# Substitutions in a minibinder against an Anaerolineae oxidoreductase

The target is an oxidoreductase from an Anaerolineae bacterium.

Target sequence: MSETLYELAGGAAGMQRLASIFYRYVFNDPLMVPLFENPDDDHVGRMALFLGEYFGGPREHTKQRGGFYTAVAVHQPLSISDAQRDRWINYMMAACEEANLPQVVIDAFTPFIYSGAHAAQRNSRNGF

Starting binder: MLSKEEVLKKMDEGFARVAEKLREMGVDPDRAAEILRRTMVKPLGMLYFGEPLDLDEEELEGFPPEDVREFRSILDEKFPVFLGILRARR

Here is the predicted structure of the unmutated complex.
Amino acid sequence: MSETLYELAGGAAGMQRLASIFYRYVFNDPLMVPLFENPDDDHVGRMALFLGEYFGGPREHTKQRGGFYTAVAVHQPLSISDAQRDRWINYMMAACEEANLPQVVIDAFTPFIYSGAHAAQRNSRNGF
Amino acid sequence: MLSKEEVLKKMDEGFARVAEKLREMGVDPDRAAEILRRTMVKPLGMLYFGEPLDLDEEELEGFPPEDVREFRSILDEKFPVFLGILRARR
């Protein structure tokens, strides 16, 4: 039986649910809104593809050559503040809980939530 | 305030909990080790190189060989620690 973290998280539907909850938090927070260029862009769909691949599902995000970094603010010159970074982390952790992800899935994702937030902020500060 | 050292601490805590949970769930030891390794690769790549690296050979072909060697060295340093947790008697 080759059960993946992706299957434990609810597959494509679970990824969509997690991403939807996360962006609901983000777009209701005026501090976070400026980090995202286009409100009409399919942020939820792109994040769901990334999360699916991250948990061992289809490699659709790799095919698109975008990463967690690209999904956050790769094309914005804005410097990400400590407050914005921390809210990103807190909203993603809260979204995991509201989505009722199994704890092993949350534990496997947490290292990336922290490293991704740190790297995105670091790259925004190096902005040319 | 989130320094690289604090991020590493949070990451190591997560890796340890995954290793403990896989052991408790009774996952086949070789499969559990593979899951653990894949759980570590992307966030470590993100922290050290700003990209969520994957050690699958196809996905490494575009990377400078020195970066691939450094990444493998980092993983070789950390993976045995958490593998030890996975294999612990309790």

All structures and outcomes here are computed, and none is confirmed by experiment.

## The binder's first two helices

Trial 1 puts isoleucine in place of Val18 and tyrosine in place of Met46 in the binder. Val18, on the first helix, rests against target Asp107 and Ala108, while Met46, on the second, lies across target Tyr69, Phe112, Ser115, Gly116 and Ala119. Predicted binding after these substitutions is much weaker, so the starting design stays the running best. The isoleucine keeps valine's partners, and the tyrosine loses target Tyr69. Either larger side chain may fit poorly against the target helix, but the pair cannot be separated.

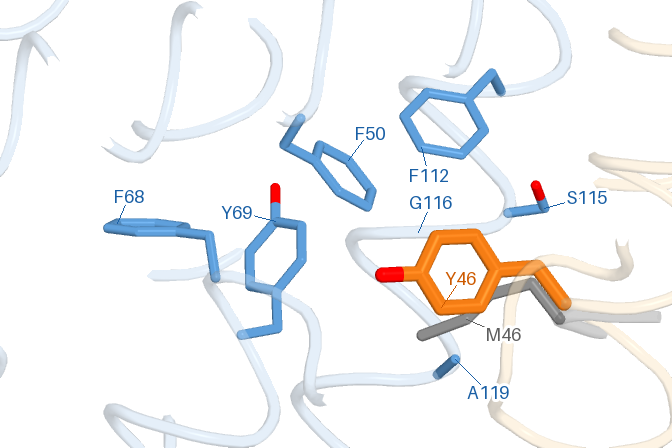
Tyrosine in place of binder Met46, with the old side chain gray, the new one orange, and target residues including Tyr69, Phe112 and Ser115 blue. In every panel, a dashed line is a polar contact in that particular model; the description keeps to bonds found in a majority of the models.

Trial 2 puts serine in place of Pro43 and lysine in place of Arg72. Binder Pro43, in the second helix, touches target Pro111 and Phe112 and makes a backbone hydrogen bond to target Ser115. Arg72 has no consistent contact. With both in place, the binder is predicted to outbind the running best, and both are carried forward.

Ser43 keeps proline's contacts and adds hydrogen bonds to target Tyr54 and the backbone of target Phe112. Nearby, binder Thr39 shifts from target Ala108 to Tyr54. Lys72 makes no lasting contact either, so serine is the likelier cause: it is small enough for a close approach and offers a hydroxyl that proline lacks.

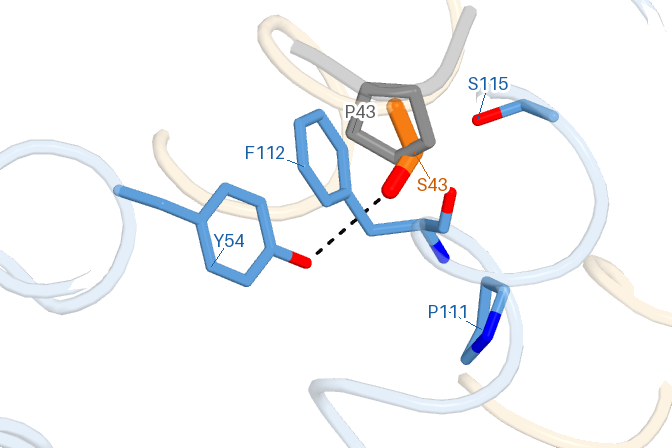
Serine in place of binder Pro43, with target Tyr54, Pro111, Phe112 and Ser115.

Trial 3 puts aspartate in place of Met1, which grazes target Asp82 and Arg85, and phenylalanine in place of Ser43, with its hydrogen bonds to target Tyr54, Phe112 and Ser115. The predicted effect is strongly unfavorable for binding. No reliable bound arrangement emerges, so new contacts cannot be read. A plausible explanation is that the ring cannot fit where serine sits.

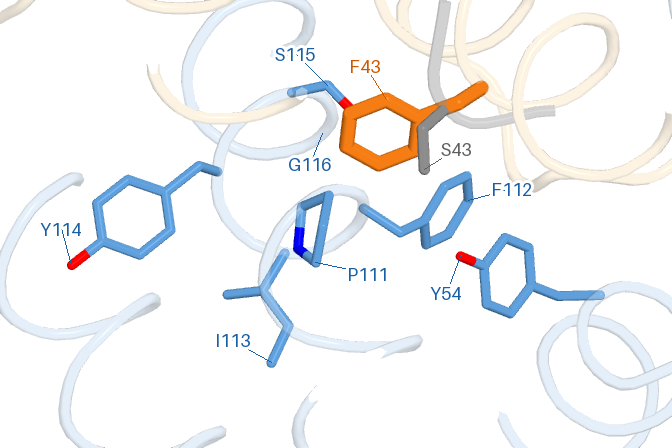
Phenylalanine in place of binder Ser43, overlaid on the earlier pose beside target Tyr54, Pro111 and Phe112.

## The loop after the second helix, and the flanks of the helices

Trial 4 puts threonine in place of Ser3, which brushes target His118, and glycine in place of Pro52, a loop residue against target Phe50 and Phe112. Computed binding afterward is about the same, and neither is kept. Gly52 only skims those rings, but neighboring binder Leu53 picks up target Phe50 and Glu53, and binder Lys42 gains a hydrogen bond to the backbone of target Tyr54. These may make up for the lost proline packing.

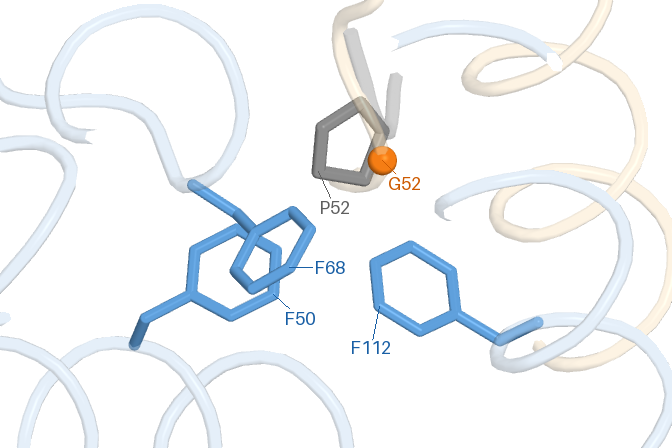
Glycine in place of binder Pro52, with target Phe50, Phe68 and Phe112.

Trial 5 puts tyrosine in place of Lys10, which lies against target Tyr114, and isoleucine in place of Val18, beside target Asp107 and Ala108. With these in place, the binder is predicted to fall far short of the running best. Both new residues keep the old partners, and contacts elsewhere are both gained and lost, which does little to explain the drop. Isoleucine at 18 is shared with trial 1, hinting that even one extra carbon is unwelcome there.

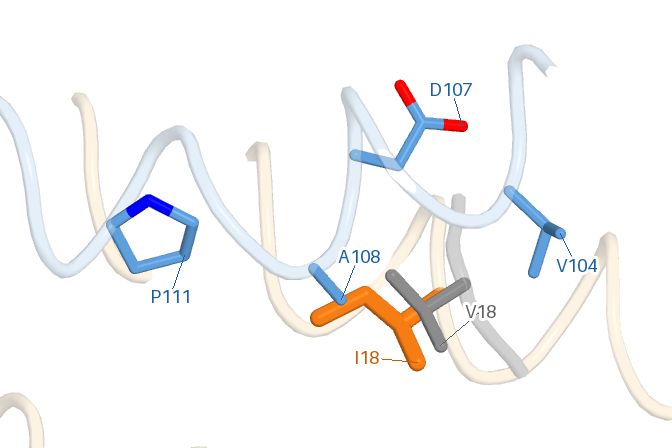
Isoleucine in place of binder Val18, with target Val104, Asp107, Ala108 and Pro111.

Trial 6 puts serine in place of Lys21 and glutamate in place of Asp54. Binder Lys21, on the first helix, touches target Gln103 and Val104, and Asp54, in the loop, forms a salt bridge with target Arg59. The modelled effect is roughly neutral, and the running best stands.

Ser21 keeps target Val104 and hydrogen bonds to target Asp107. Glu54 keeps the salt bridge but comes near the like charge of target Glu53, so a gain and a cost may cancel. Binder Ser43 also loses its hydrogen bond to target Tyr54.

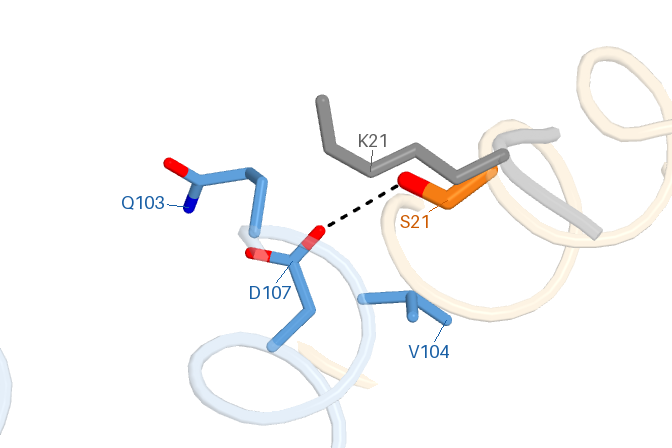
Serine in place of binder Lys21, with target Gln103, Val104 and Asp107.

Trial 7 puts glutamine in place of Arg31, which hydrogen bonds from the second helix to the backbone of target Glu3, and serine in place of Glu51, a loop residue against target Phe68. Predicted binding is essentially unchanged, and neither is adopted. Both contacts survive, with glutamine also leaning on target Glu3, which suggests that neither contact depends on a charge.

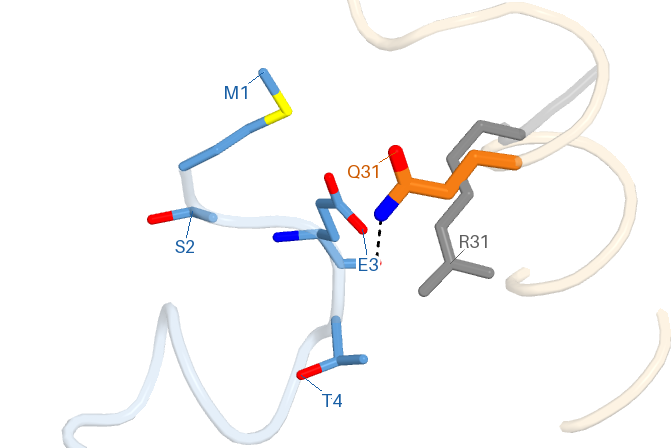
Glutamine in place of binder Arg31, with target Met1 through Thr4.

## The face against the target's helix from Asp107 to Arg122

Trial 8 puts lysine in place of Gly14, a first-helix residue just within reach of target Asp107 and Pro111, and asparagine in place of Arg31, the partner of target Glu3. So altered, the binder is expected to underperform the running best badly, and it cannot be placed on the target with confidence. Since position 31 has accepted glutamine, suspicion falls more on the lysine. Having no side chain, glycine may be what lets the binder and target helices lie close.

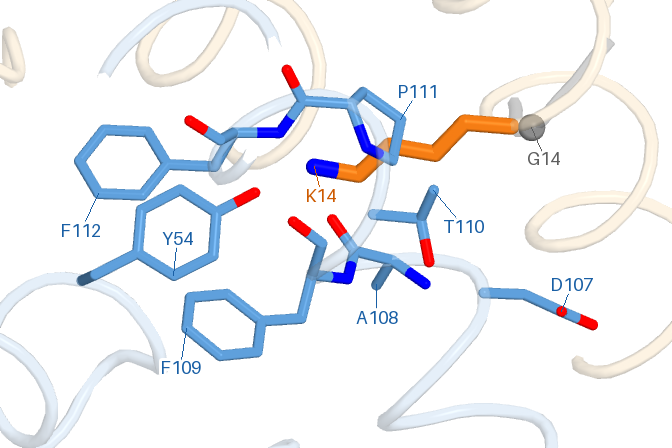
Lysine in place of binder Gly14, overlaid on the earlier pose beside target Asp107, Thr110 and Pro111.

Trial 9 puts glutamate in place of Ser43 and lysine in place of Leu47. Ser43 sits against target Tyr54, Pro111 and Phe112. Leu47, one turn along, touches target His118 and makes a backbone hydrogen bond to target Arg122. The computed effect is severely unfavorable, with no trustworthy pose. Glutamate would probably bury a charge in a tight, largely nonpolar spot, and lysine would bring a positive charge toward target Arg122. Either could be responsible.

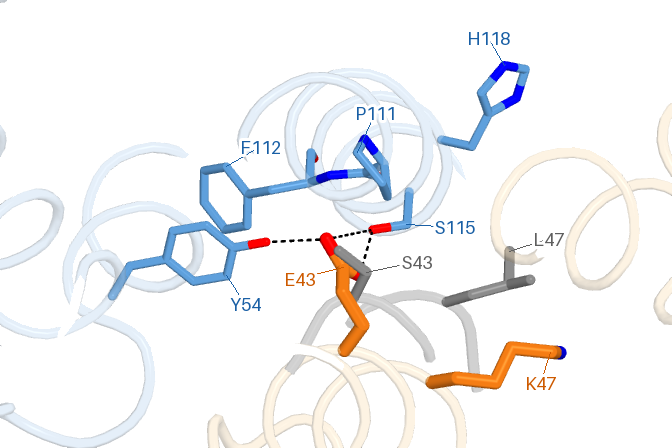
Glutamate in place of binder Ser43 and lysine in place of Leu47, with target Tyr54, Phe112 and His118.

Trial 10 puts asparagine in place of Leu47, beside target His118 and Arg122, and aspartate in place of Gly50, which lightly meets target Ala119, Arg122 and Asn123. Predicted binding after this pair is far weaker, and the binder's placement is uncertain. Asparagine gives up leucine's nonpolar surface, and replacing glycine may strain the turn out of the second helix, though there are no contacts to support either idea.

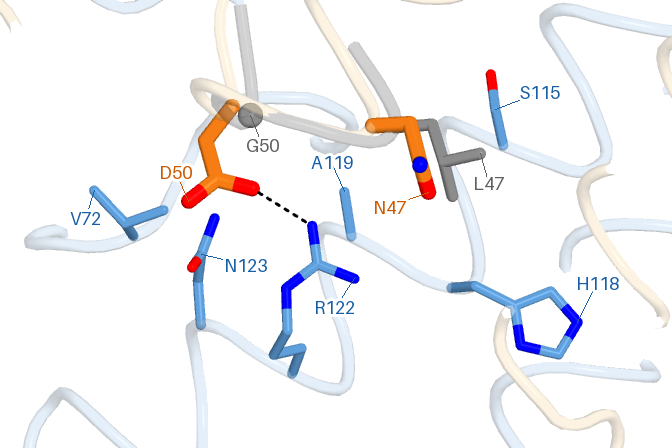
Aspartate in place of binder Gly50 and asparagine in place of Leu47, with target His118, Ala119, Arg122 and Asn123.

Trial 11 puts tyrosine in place of Met46, which covers target Phe112, Ser115, Gly116 and Ala119, and aspartate in place of Phe49, which hardly reaches target Arg122. With these in place, the modelled binder trails the running best by a wide margin and has no dependable pose. As in trial 1, a rigid ring may not follow the surface as flexible methionine does. Losing Phe49 could also unsettle the binder's own fold.

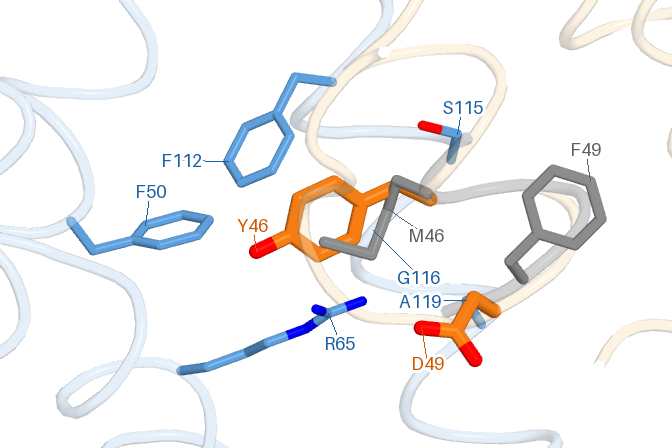
Tyrosine in place of binder Met46 and aspartate in place of Phe49, with target Phe112, Ser115, Gly116 and Ala119.

Trial 12 puts arginine in place of Gly14, near target Asp107 and Pro111, and tyrosine in place of Ser43, against target Tyr54, Pro111 and Phe112. The predicted effect on binding is very unfavorable, and no convincing complex forms. Both substitutions add bulk around target Pro111, so crowding is a likely reason, consistent with trials 3, 8 and 9.

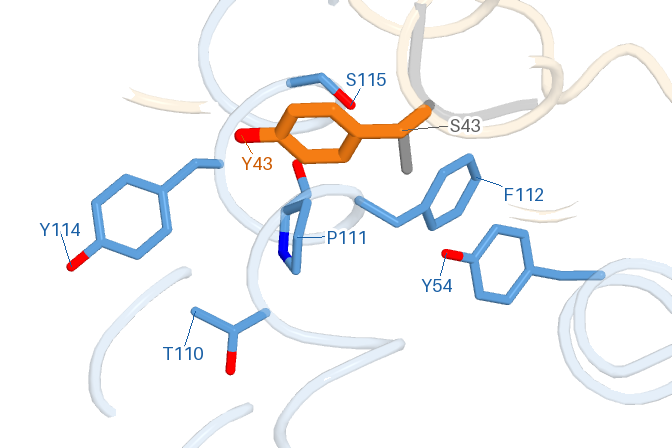
Tyrosine in place of binder Ser43, overlaid on the earlier pose beside target Tyr54, Pro111 and Phe112.

Trial 13 puts tryptophan in place of Thr39, which touches target Tyr54, and glycine in place of Leu47, which rests on target His118. Expected binding afterward is much weaker, with a pose too uncertain to interpret. Tryptophan may be too large for its site, while glycine removes leucine's packing and tends to destabilize a helix.

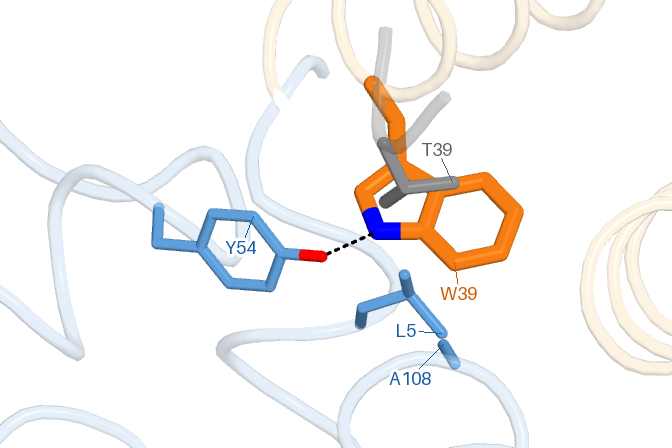
Tryptophan in place of binder Thr39, with target Leu5, Tyr54 and Ala108.

## The patch around target Val104

Trial 14 puts tyrosine in place of Val18, next to target Asp107 and Ala108, and methionine in place of Lys42, which lies along target Tyr54. Carrying both, the binder is predicted to do far worse than the running best.

Met42 keeps its partner, while Tyr18 leaves target Asp107 and reaches target Leu5 and Val104. Those two lose their contacts with binder Ile35 and Leu22, respectively, and binder Ser43 loses its hydrogen bond to the backbone of target Phe112. The ring seems to make room by displacing its neighbors.

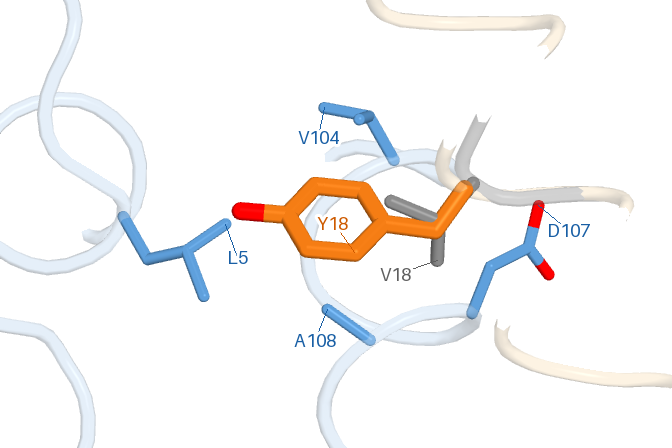
Tyrosine in place of binder Val18, with target Leu5, Val104, Asp107 and Ala108.

Trial 15 puts threonine in place of Ser3, at the fringe of target His118, and threonine in place of Lys21, against target Gln103 and Val104. The computed effect is favorable for binding, and both enter the running best.

Thr3 remains marginal, whereas Thr21 keeps target Val104 and hydrogen bonds to target Asp107. Binder Met11 regains target Ser115, and binder Thr39 returns to target Ala108. Target Tyr54 loses its hydrogen bond with binder Ser43 but gains one, through its backbone, with binder Lys42. Thr3 was part of a neutral pair in trial 4, so Thr21 is the likelier contributor: its methyl and hydroxyl suit a valine beside an aspartate.

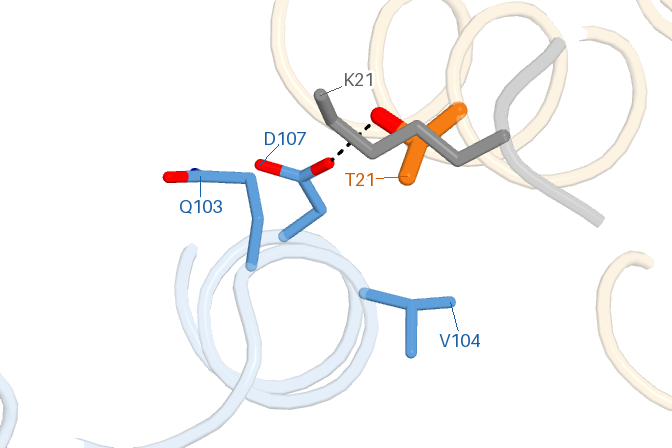
Threonine in place of binder Lys21, with target Gln103, Val104 and Asp107.

Trial 16 puts tyrosine in place of Phe15, which rests on target Pro111, and serine in place of Thr21, the partner of target Val104 and Asp107. Predicted binding is about the same, and neither is kept. Tyr15 retains target Pro111, and Ser21 retains target Val104 but lacks the hydrogen bond to Asp107. That bond alone therefore seems not to explain the preceding gain.

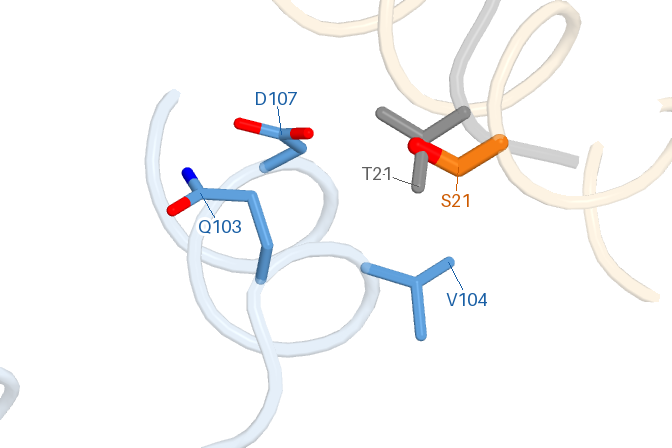
Serine in place of binder Thr21, with target Gln103, Val104 and Asp107.

## The whole interface

The best design overall comes from trial 15. It has threonine in place of Ser3 and Lys21, serine in place of Pro43, and lysine in place of Arg72. It is predicted to bind more strongly than the start, with a confidently modelled interface.

Final binder: MLTKEEVLKKMDEGFARVAETLREMGVDPDRAAEILRRTMVKSLGMLYFGEPLDLDEEELEGFPPEDVREFKSILDEKFPVFLGILRARR

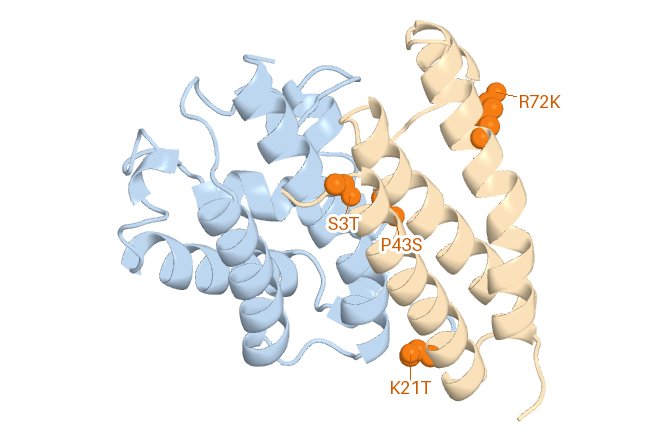
The final complex, with the target pale blue, the binder pale orange, and side chains that differ from the start as orange spheres.

The predictions favor two binder helices fitted closely against the target helix spanning Val104 to Arg122. Because substitutions come in pairs, each preference is an inference. The binder does best with small residues at the center (Gly14, Val18 and Ser43), flexible or aliphatic nonpolar ones at Met46 and Leu47, an aromatic ring at 15, and a short hydroxyl side chain at 21. Binder Val7, Lys10, Met11, Thr39 and Lys42 supply further packing, and an acid at 54 pairs with target Arg59. Binder positions 3, 31, 51 and 52 appear more forgiving.

The predictions disfavor added bulk or charge at binder positions 14 and 43, anything larger than valine at 18, tyrosine at 46, and polar residues or glycine at 47. On this target, they reward a close fit more than a bigger side chain.